# Editing an antibody Fv against Q0ATU2

The target is the protein with UniProt accession Q0ATU2: MLDKKARIRTSREYRNVFEKGKRLSGRFLIIYYVENALDNNRFGFITNKKIGMAVIRNRIKRQLRAIVREYQGQVKNKHDIVLVARAGIGKSSFEGMEKDYIAIMKKAGLFARNANKID

The starting Fv, numbered sequentially along each chain: VH: QVQLVQSGAEVKKPGSSVKVSCKASGYTFTSYYMHWVRQAPGQGLEWIGYINPSTGYTRYNQKFKDKATITADESTNTAYMELSSLRSEDTAVYYCARGDEWYSDFDYWGQGTLVTVSS VL: DIQMTQSPSTLSASVGDRVTITCSASSSIYYMHWYQQKPGKAPKLLIYDASSLESGVPARFSGSGSGTEFTLTISSLQPDDFATYYCQQYNSYPLTFGQGTKVEVK

Computed backbone of the complex, before any changes:
């Protein structure tokens, strides 16, 4: 799982990303991202009631955390990144979410050029 | 029951300014962003920008950055948009619209305010 | 900026017709919104995220598409459906609308 310091935790931290960050929409995900003043990345995860019941939302969050953990070594440092699950994500597979994450992160320019895949 | 009521039509001379109001009711004002959209006569819709009423943070379409100033008053549940240095091409209907933070779908709109700029 | 281009600009149709409106994005996106606007009135959200009907919208409206091409369909046009329709993207800022498609009585 993600390290404690790699998590966005407070409402203020989430709000800063949403208000000052850039936004890109993918097939299953929306990302908001902004440069931070730390020496590390932080990730946040949002699922809302439009996605489904709590069991489904918790499954989606767990899958997204696993995807982020797999690729975290490829992400440029000093960014706060919030992943927002879209309403239709319940129809996706893990592999579909993973592909969408990779595509969005590449489009955002958030992958480091020489980073190797972790795991 | 959600309602957005805008101020009345305005006739202005070139070089003057105008401030349009949008009073919200039927929901928690600070839980949604307030967007402004314009429509010139016989034309389509153009996004101007938004305000987060809970923080006062604004975002503008670059086209309107030097033209529009968006504010909100939480105590009166009212958003405002001021247009400066009015020119004839600023003649349009100006709408406020409530937007979901995540999807930017405008589910409720004000009735529109016609601003006419003529000599 | 992502440009949204609608076609046709104007469409003449009769009650009972199947009406199809398209919206093309200048770069690949997955989802967008559709709005209906009648003369002198504010736009009304019809379809969000390409294919989801907003509450209270009749089932004769449907949306589909992905990538660069999106379609709004009215399966059997009713008198209440003569209006101008707009698509809207939310992939990135600034938010942009298509130029509109006017559906008018034949």
């Amino acid at each position: 799982m993600l390290d404690k310091k790699a998590r966005i935790r407070t409402s203020r931290e989430y709000r800063n990303v949403f208000e000052k960050g850039k936004r890109l929409s993918g097939r299953f995900l929306i990302i908001y991202y902004v440069e931070n003043a730390l020496d590390n990345n932080r990730f946040g995860f949002i699922t809302n009631k439009k996605i489904g019941m709590a069991v489904i939302r918790n499954r989606i969050k767990r899958q997204l955390r696993a995807i982020v953990r797999e690729y975290q070594g490829q992400v440029k440092n000093k960014h706060d990144i919030v992943l927002v699950a879209r309403a239709g994500i319940g129809k996706s597979s893990f592999e579909g979410m993973e592909k969408d994450y990779i595509a969005i992160m590449k489009k955002a320019g958030l992958f480091a050029r020489n980073a190797n895949k972790i795991d | 029951q959600v309602q957005l009521v805008q101020s009345g039509a305005e006739v202005k001379k070139p070089g003057s300014s105008v401030k349009v109001s949008c009073k919200a009711s039927g929901y928690t004002f600070t839980s949604y962003y307030m967007h402004w959209v314009r429509q010139a006569p016989g034309q389509g819709l153009e996004w101007i920008g938004y305000i987060n009423p809970s923080t006062g943070y604004t975002r503008y379409n670059q086209k309107f950055k030097d033209k529009a100033t968006i504010t909100a008053d939480e105590s009166t549940n009212t958003a405002y948009m001021e247009l400066s240095s009015l020119r004839s091409e600023d003649t349009a209907v100006y709408y406020c619209a409530r937007g979901d933070e995540w999807y930017s779908d405008f589910d409720y709109w004000g009735q529109g305010t016609l601003v006419t700029v003529s000599s | 900026d992502i440009q949204m281009t609608q076609s046709p600009s104007t469409l003449s149709a009769s009650v009972g017709d199947r009406v199809t409106i398209t919206c093309s994005a200048s770069s690949s996106i997955y989802y967008m919104h559709w709005y209906q606007q009648k003369p002198g009135k504010a736009p009304k959200l019809l379809i969000y995220d390409a294919s989801s009907l907003e509450s209270g919208v009749p089932a004769r409206f449907s949306g589909s598409g992905s990538g660069t091409e999106f379609t709004l369909t009215i399966s059997s046009l009713q008198p209440d459906d003569f209006a101008t329709y707009y698509c809207q993207q939310y992939n990135s800022y600034p938010l942009t609308f298509g130029q509109g498609t006017k559906v008018e009585v034949k």

All structures and outcomes here come from computation, not experiment.

## VL tyrosine 30 to glycine

What does removing this ring from CDR-L1 do? The candidate ranks as poorly as the starting design, our first baseline. Neither has a reliable placement on the target, so there are no contacts to interpret.

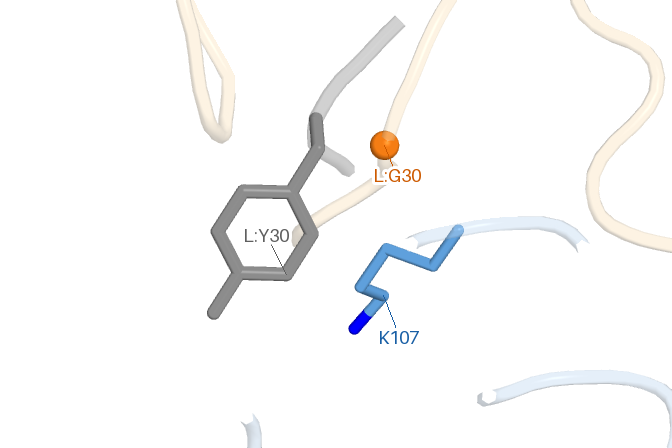
VL tyrosine 30 (gray) to glycine (orange), with target Lys107 (blue) and the old binder overlaid on the new pose. Each close-up shows one of several predicted models, with close polar atoms joined by dashes; the discussion ignores those that don't recur across predictions.

## VH glutamate 101 to threonine; VL tyrosine 30 to glycine, serine 52 to tyrosine

What if that glycine comes with one less charge in CDR-H3 and a new ring in CDR-L2? The ranking stays just as low, and the pose remains uncertain.

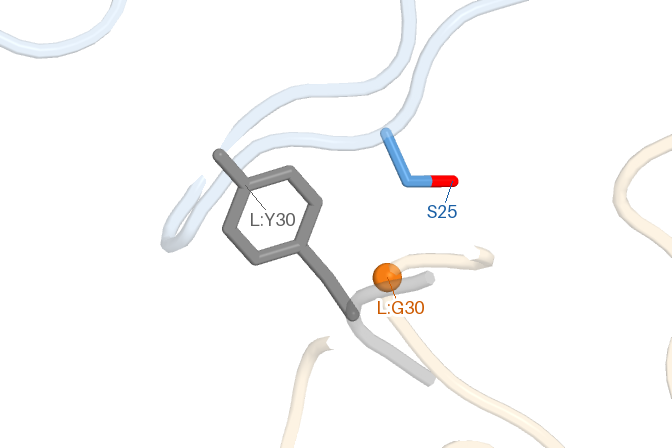
VL tyrosine 30 to glycine, with target Ser25 and the old binder overlaid on the new pose.

## VH serine 54 to glutamate; VL serine 52 to tyrosine, asparagine 91 to aspartate

How does the CDR-L2 ring fare with acids in CDR-H2 and CDR-L3? This candidate ranks level with the start. The added negative charge yields no convincing pose.

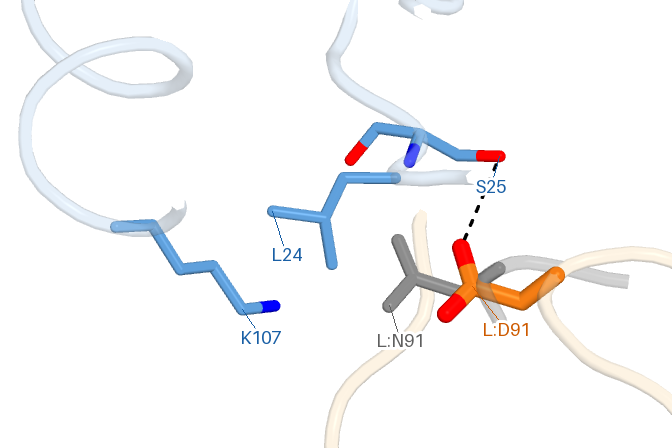
VL asparagine 91 to aspartate, with target Leu24, Ser25 and Lys107.

## VH serine 104 to glycine, tyrosine 108 to valine; VL asparagine 91 to aspartate

What if the CDR-L3 aspartate accompanies two smaller CDR-H3 residues? The rank is equally poor, again without dependable contacts. The start remains the baseline.

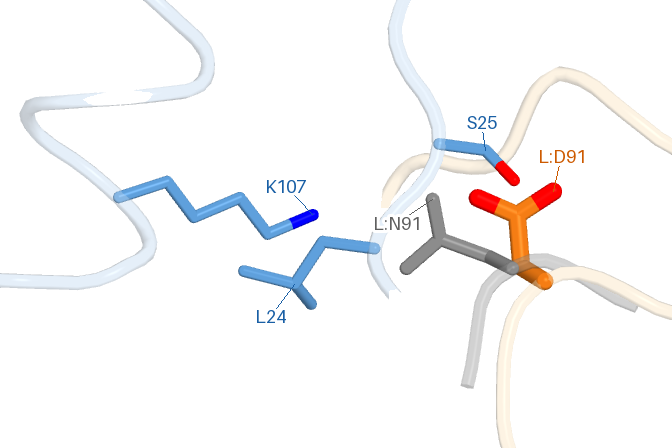
VL asparagine 91 to aspartate, shown with target Leu24, Ser25 and Lys107.

## VH serine 104 to glycine; VL serine 52 to tyrosine, asparagine 91 to aspartate

What happens when these three familiar edits meet? The candidate ranks far higher and becomes the baseline.

A credible pose appears. VL Tyr52 rests against target Ala87 and Gly88, small loop residues that leave room for a ring, and VL Asp91 makes a backbone hydrogen bond to target Arg23. VH Gly104 has no consistent contact, though glycine may let CDR-H3 bend differently. Each edit has also appeared in a poorly ranked candidate, so none earns the credit alone.

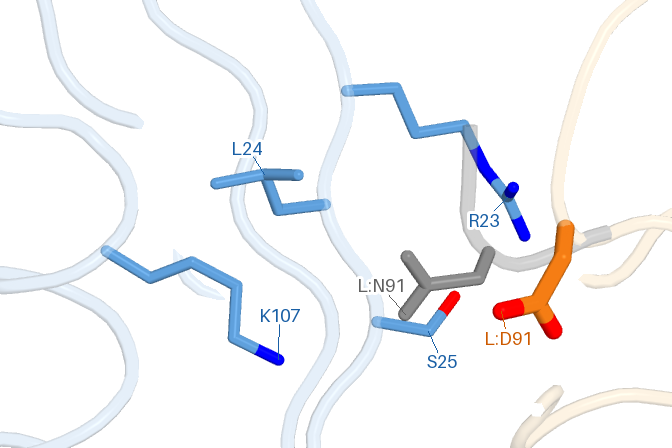
VL asparagine 91 to aspartate, with target Arg23, Leu24, Ser25 and Lys107.

## VL tyrosine 52 to phenylalanine, aspartate 91 to asparagine

What follows from removing a hydroxyl and a charge? The pair ranks lower and is dropped.

VL Phe52 still covers target Ala87 and Gly88, while VL Asn91 trades the bond with target Arg23 for contact with Ser25. CDR-H3 contacts also shift: VH Trp102 leaves target Tyr14, and VH Tyr103 replaces VH Asp100 in bonding to target Asn48. Either edit could be responsible.

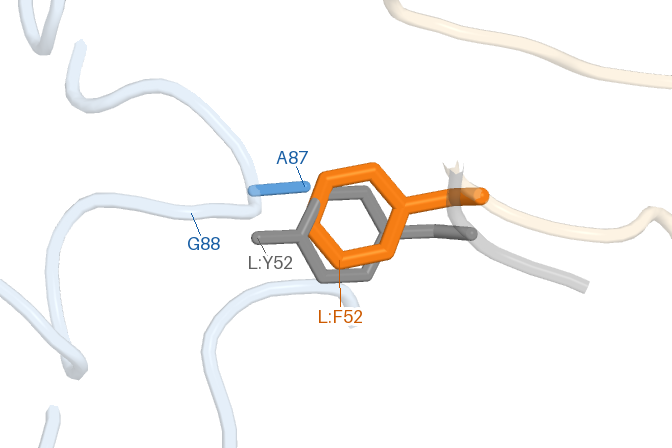
VL tyrosine 52 to phenylalanine, with target Ala87 and Gly88.

## VL aspartate 91 to asparagine, serine 92 to aspartate, leucine 95 to tyrosine

What if CDR-L3 moves its acid along one place and gains a ring? The result ranks far lower, so the baseline stands.

No trustworthy pose remains. Of the three residues replaced, only VL Asp91 steadily contacts the target, at Arg23, but the other edits could disturb the loop's shape.

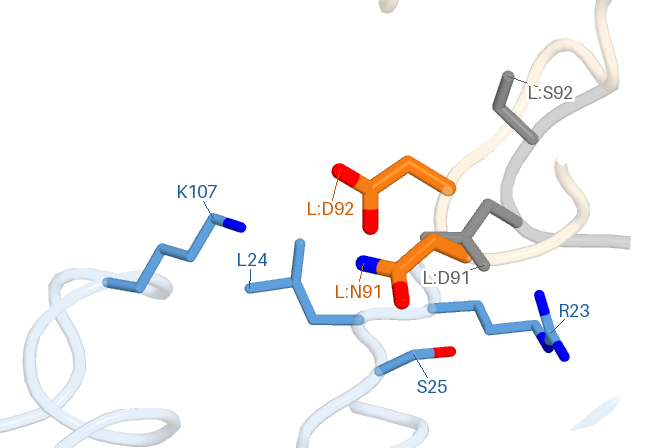
VL aspartate 91 to asparagine and serine 92 to aspartate, with target Arg23, Leu24, Ser25 and Lys107.

## VL tyrosine 30 to serine

How does a small polar residue fare in CDR-L1? It ranks far higher, giving a new baseline.

The tyrosine lies against target Ser25, Gly26 and Arg27. Serine instead hydrogen-bonds to the backbone of target Ser25 and keeps the backbone bond to Arg86. Across the interface, VH Ser31 and Tyr33 now reach target Arg15, and VH Tyr50 meets target Phe18, although VH Asp100 and VL Asp91 lose their bonds to target Asn48 and Arg23.

The smaller side chain plausibly lets the whole Fv settle differently. The earlier glycine brings no such gain, perhaps because those candidates have no settled pose to refine.

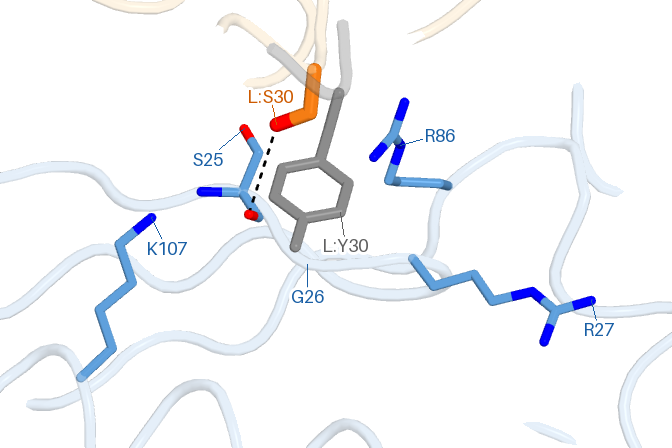
VL tyrosine 30 to serine, with target Ser25, Gly26, Arg27 and Arg86.

## VH glycine 104 to serine; VL serine 28 to aspartate, aspartate 91 to asparagine

What comes of two reversions and a CDR-L1 acid? The candidate ranks far lower and is set aside.

Its placement becomes uncertain, which the contacts do not explain. In the baseline, VH Gly104 and VL Ser28 have no steady target partner, and VL Asp91 only grazes target Arg23 and Ser25.

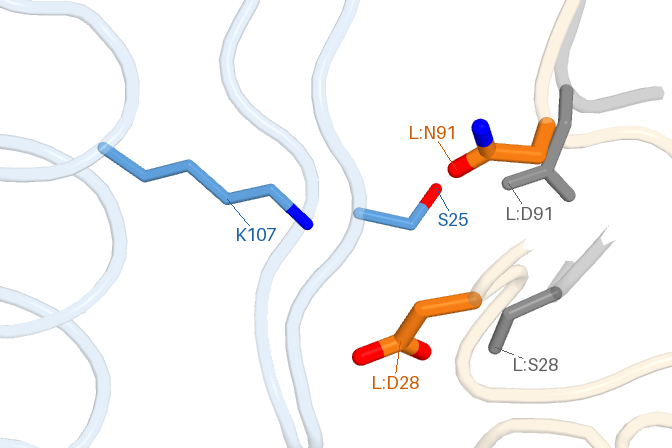
VL aspartate 91 to asparagine and serine 28 to aspartate, with target Ser25 and Lys107.

## VH tyrosine 50 to leucine, serine 54 to aspartate, tyrosine 103 to glutamine, aspartate 105 to glutamate; VL tyrosine 52 to methionine

Where does a candidate with edits across three loops rank? Far lower, leaving the baseline in place.

Three contacting rings disappear: VH Tyr50 from target Phe18, VH Tyr103 from target Asn48 and Val84, and VL Tyr52 from target Ala87. The latter two also hydrogen-bond to the target's backbone. Their removal may explain why no reliable pose survives, but the edits also alter VH Asp105, which pairs with target Lys50, and VH Ser54, which brushes target Arg15.

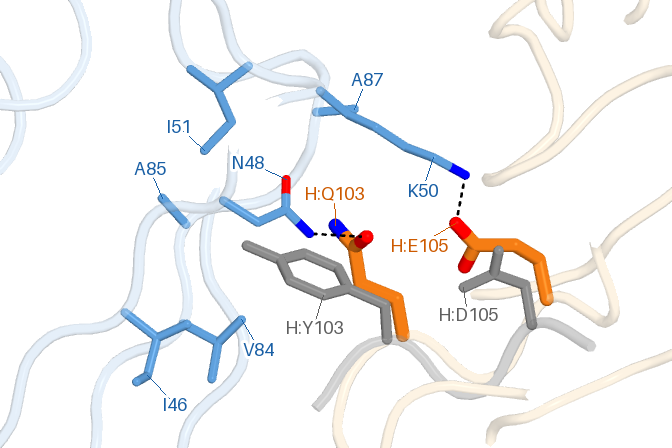
VH tyrosine 103 to glutamine and aspartate 105 to glutamate, with target Asn48, Lys50, Val84 and Ala85.

## VH glycine 104 to serine; VL serine 30 to glycine, aspartate 91 to asparagine

What if the two reversions come with glycine in CDR-L1? This combination ranks far lower and is not kept.

The pose is unresolved. VL Gly30 lacks a hydroxyl for bonding to target Ser25, but the shared reversions in two steep drops suggest that VH Gly104, VL Asp91 or both support loop shape.

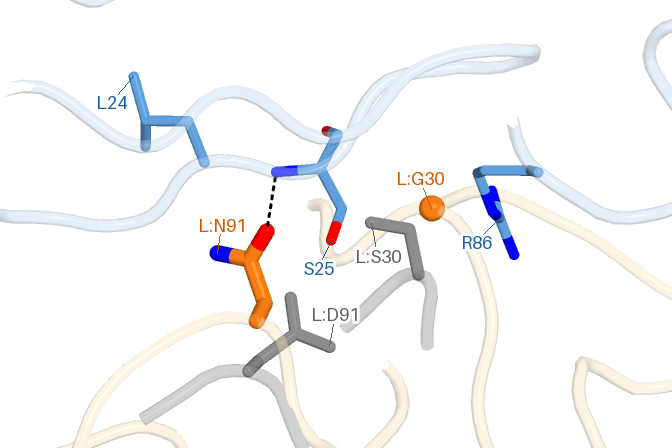
VL serine 30 to glycine and aspartate 91 to asparagine, with target Leu24, Ser25 and Arg86.

## VH tyrosine 32 to asparagine, glycine 99 to threonine, aspartate 105 to tyrosine, phenylalanine 106 to methionine, tyrosine 108 to valine

What do one CDR-H1 edit and four CDR-H3 edits do together? The candidate ranks higher, and all five enter the baseline.

VH Tyr105 gives up aspartate's salt bridge to target Lys50, instead lying against that lysine and hydrogen-bonding to target Asn48. VL Glu54 takes over the salt bridge. VH Tyr103 gains contact with target Ile46, and VL Tyr48 with target Ala87, while some contacts with target Glu19, Arg23 and Tyr32 lapse.

VH residue 32 still only skims target Arg15, and the other three have no steady contact. VH Tyr105 is thus a plausible contributor, though it is never tested alone.

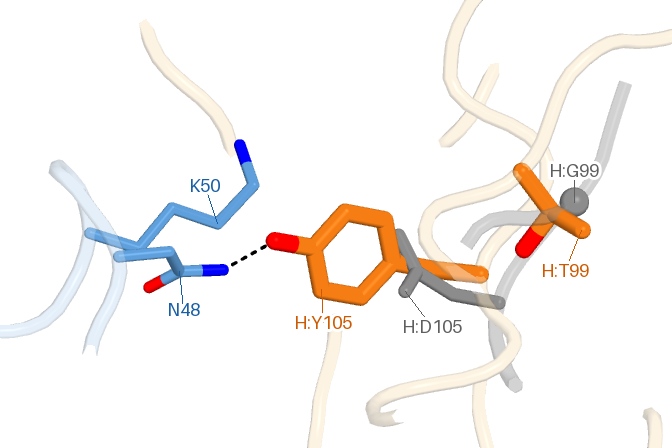
VH aspartate 105 to tyrosine and glycine 99 to threonine, with target Asn48 and Lys50.

## VH glutamate 101 to threonine, tyrosine 103 to phenylalanine; VL serine 30 to glycine

How does trimming these polar groups play out? The design ranks lower, and the baseline holds.

VH Thr101 still touches target Phe18 but loses glutamate's salt bridge to Arg15. VH Phe103 stays against target Ile46, Asn48 and Val84, without the hydrogen bond to the Ala85 backbone. VL Gly30 retains the backbone bond to target Arg86. The missing polar links probably contribute, although no edit is isolated.

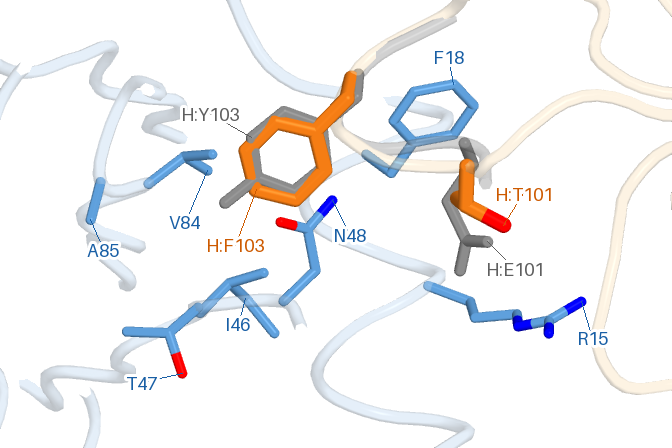
VH tyrosine 103 to phenylalanine and glutamate 101 to threonine, with target Arg15, Phe18, Ile46, Asn48, Val84 and Ala85.

## VH tyrosine 57 to lysine

What does a positive charge in CDR-H2 change? The candidate ranks about the same, so tyrosine stays. Both side chains lean on target Glu19, and lysine forms no salt bridge there, suggesting that simple contact suffices.

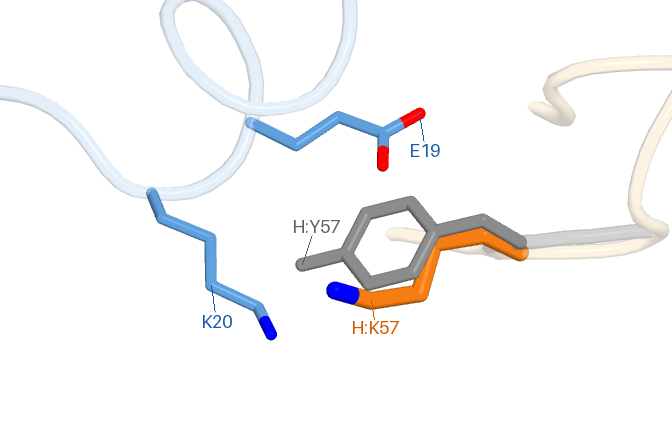
VH tyrosine 57 to lysine, with target Glu19 and Lys20.

## What the predictions favor

The best design is the candidate that introduces VH Tyr105 and its four companion edits, carrying forward VH Gly104 and VL Ser30, Tyr52 and Asp91. It ranks far higher than the start, with a confidently predicted interface: VH: QVQLVQSGAEVKKPGSSVKVSCKASGYTFTSNYMHWVRQAPGQGLEWIGYINPSTGYTRYNQKFKDKATITADESTNTAYMELSSLRSEDTAVYYCARTDEWYGYMDVWGQGTLVTVSS VL: DIQMTQSPSTLSASVGDRVTITCSASSSISYMHWYQQKPGKAPKLLIYDASYLESGVPARFSGSGSGTEFTLTISSLQPDDFATYYCQQYDSYPLTFGQGTKVEVK

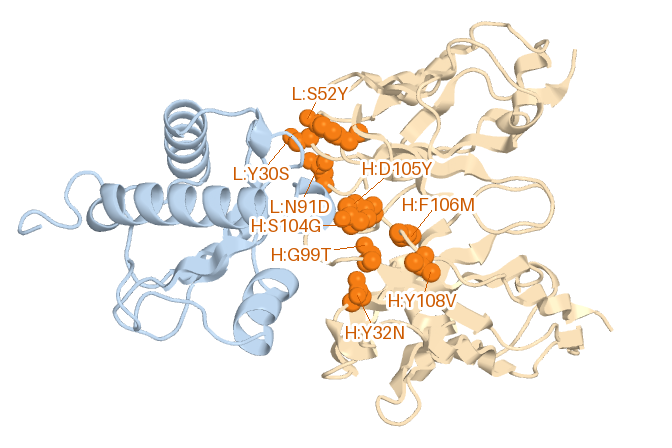
The final complex, with the target pale blue, the binder pale orange and side chains that differ from the start as orange spheres.

The predictions favor an aromatic CDR-H3. VH Trp102 covers target Tyr14, Phe18, Tyr32, Ile46, Val82 and Val84. VH Tyr103 and Tyr105 combine ring packing with hydrogen bonds to target Ala85 and Asn48, respectively. Further rings flank them: VH Tyr33 and Tyr50 on target Phe18, and VL Tyr52 on target Ala87 and Gly88.

Acids sit opposite specific basic residues: VH Glu101 meets target Arg15, VL Asp49 meets target Arg86, and VL Glu54 meets target Lys50. VL position 30 prefers small, polar serine to tyrosine, while VH position 57 accepts tyrosine or lysine.

The predictions disfavor combinations that strip contacting rings or their hydroxyls, remove the VH Glu101 charge, or revert VH Gly104 and VL Asp91, even though those last two make little direct contact.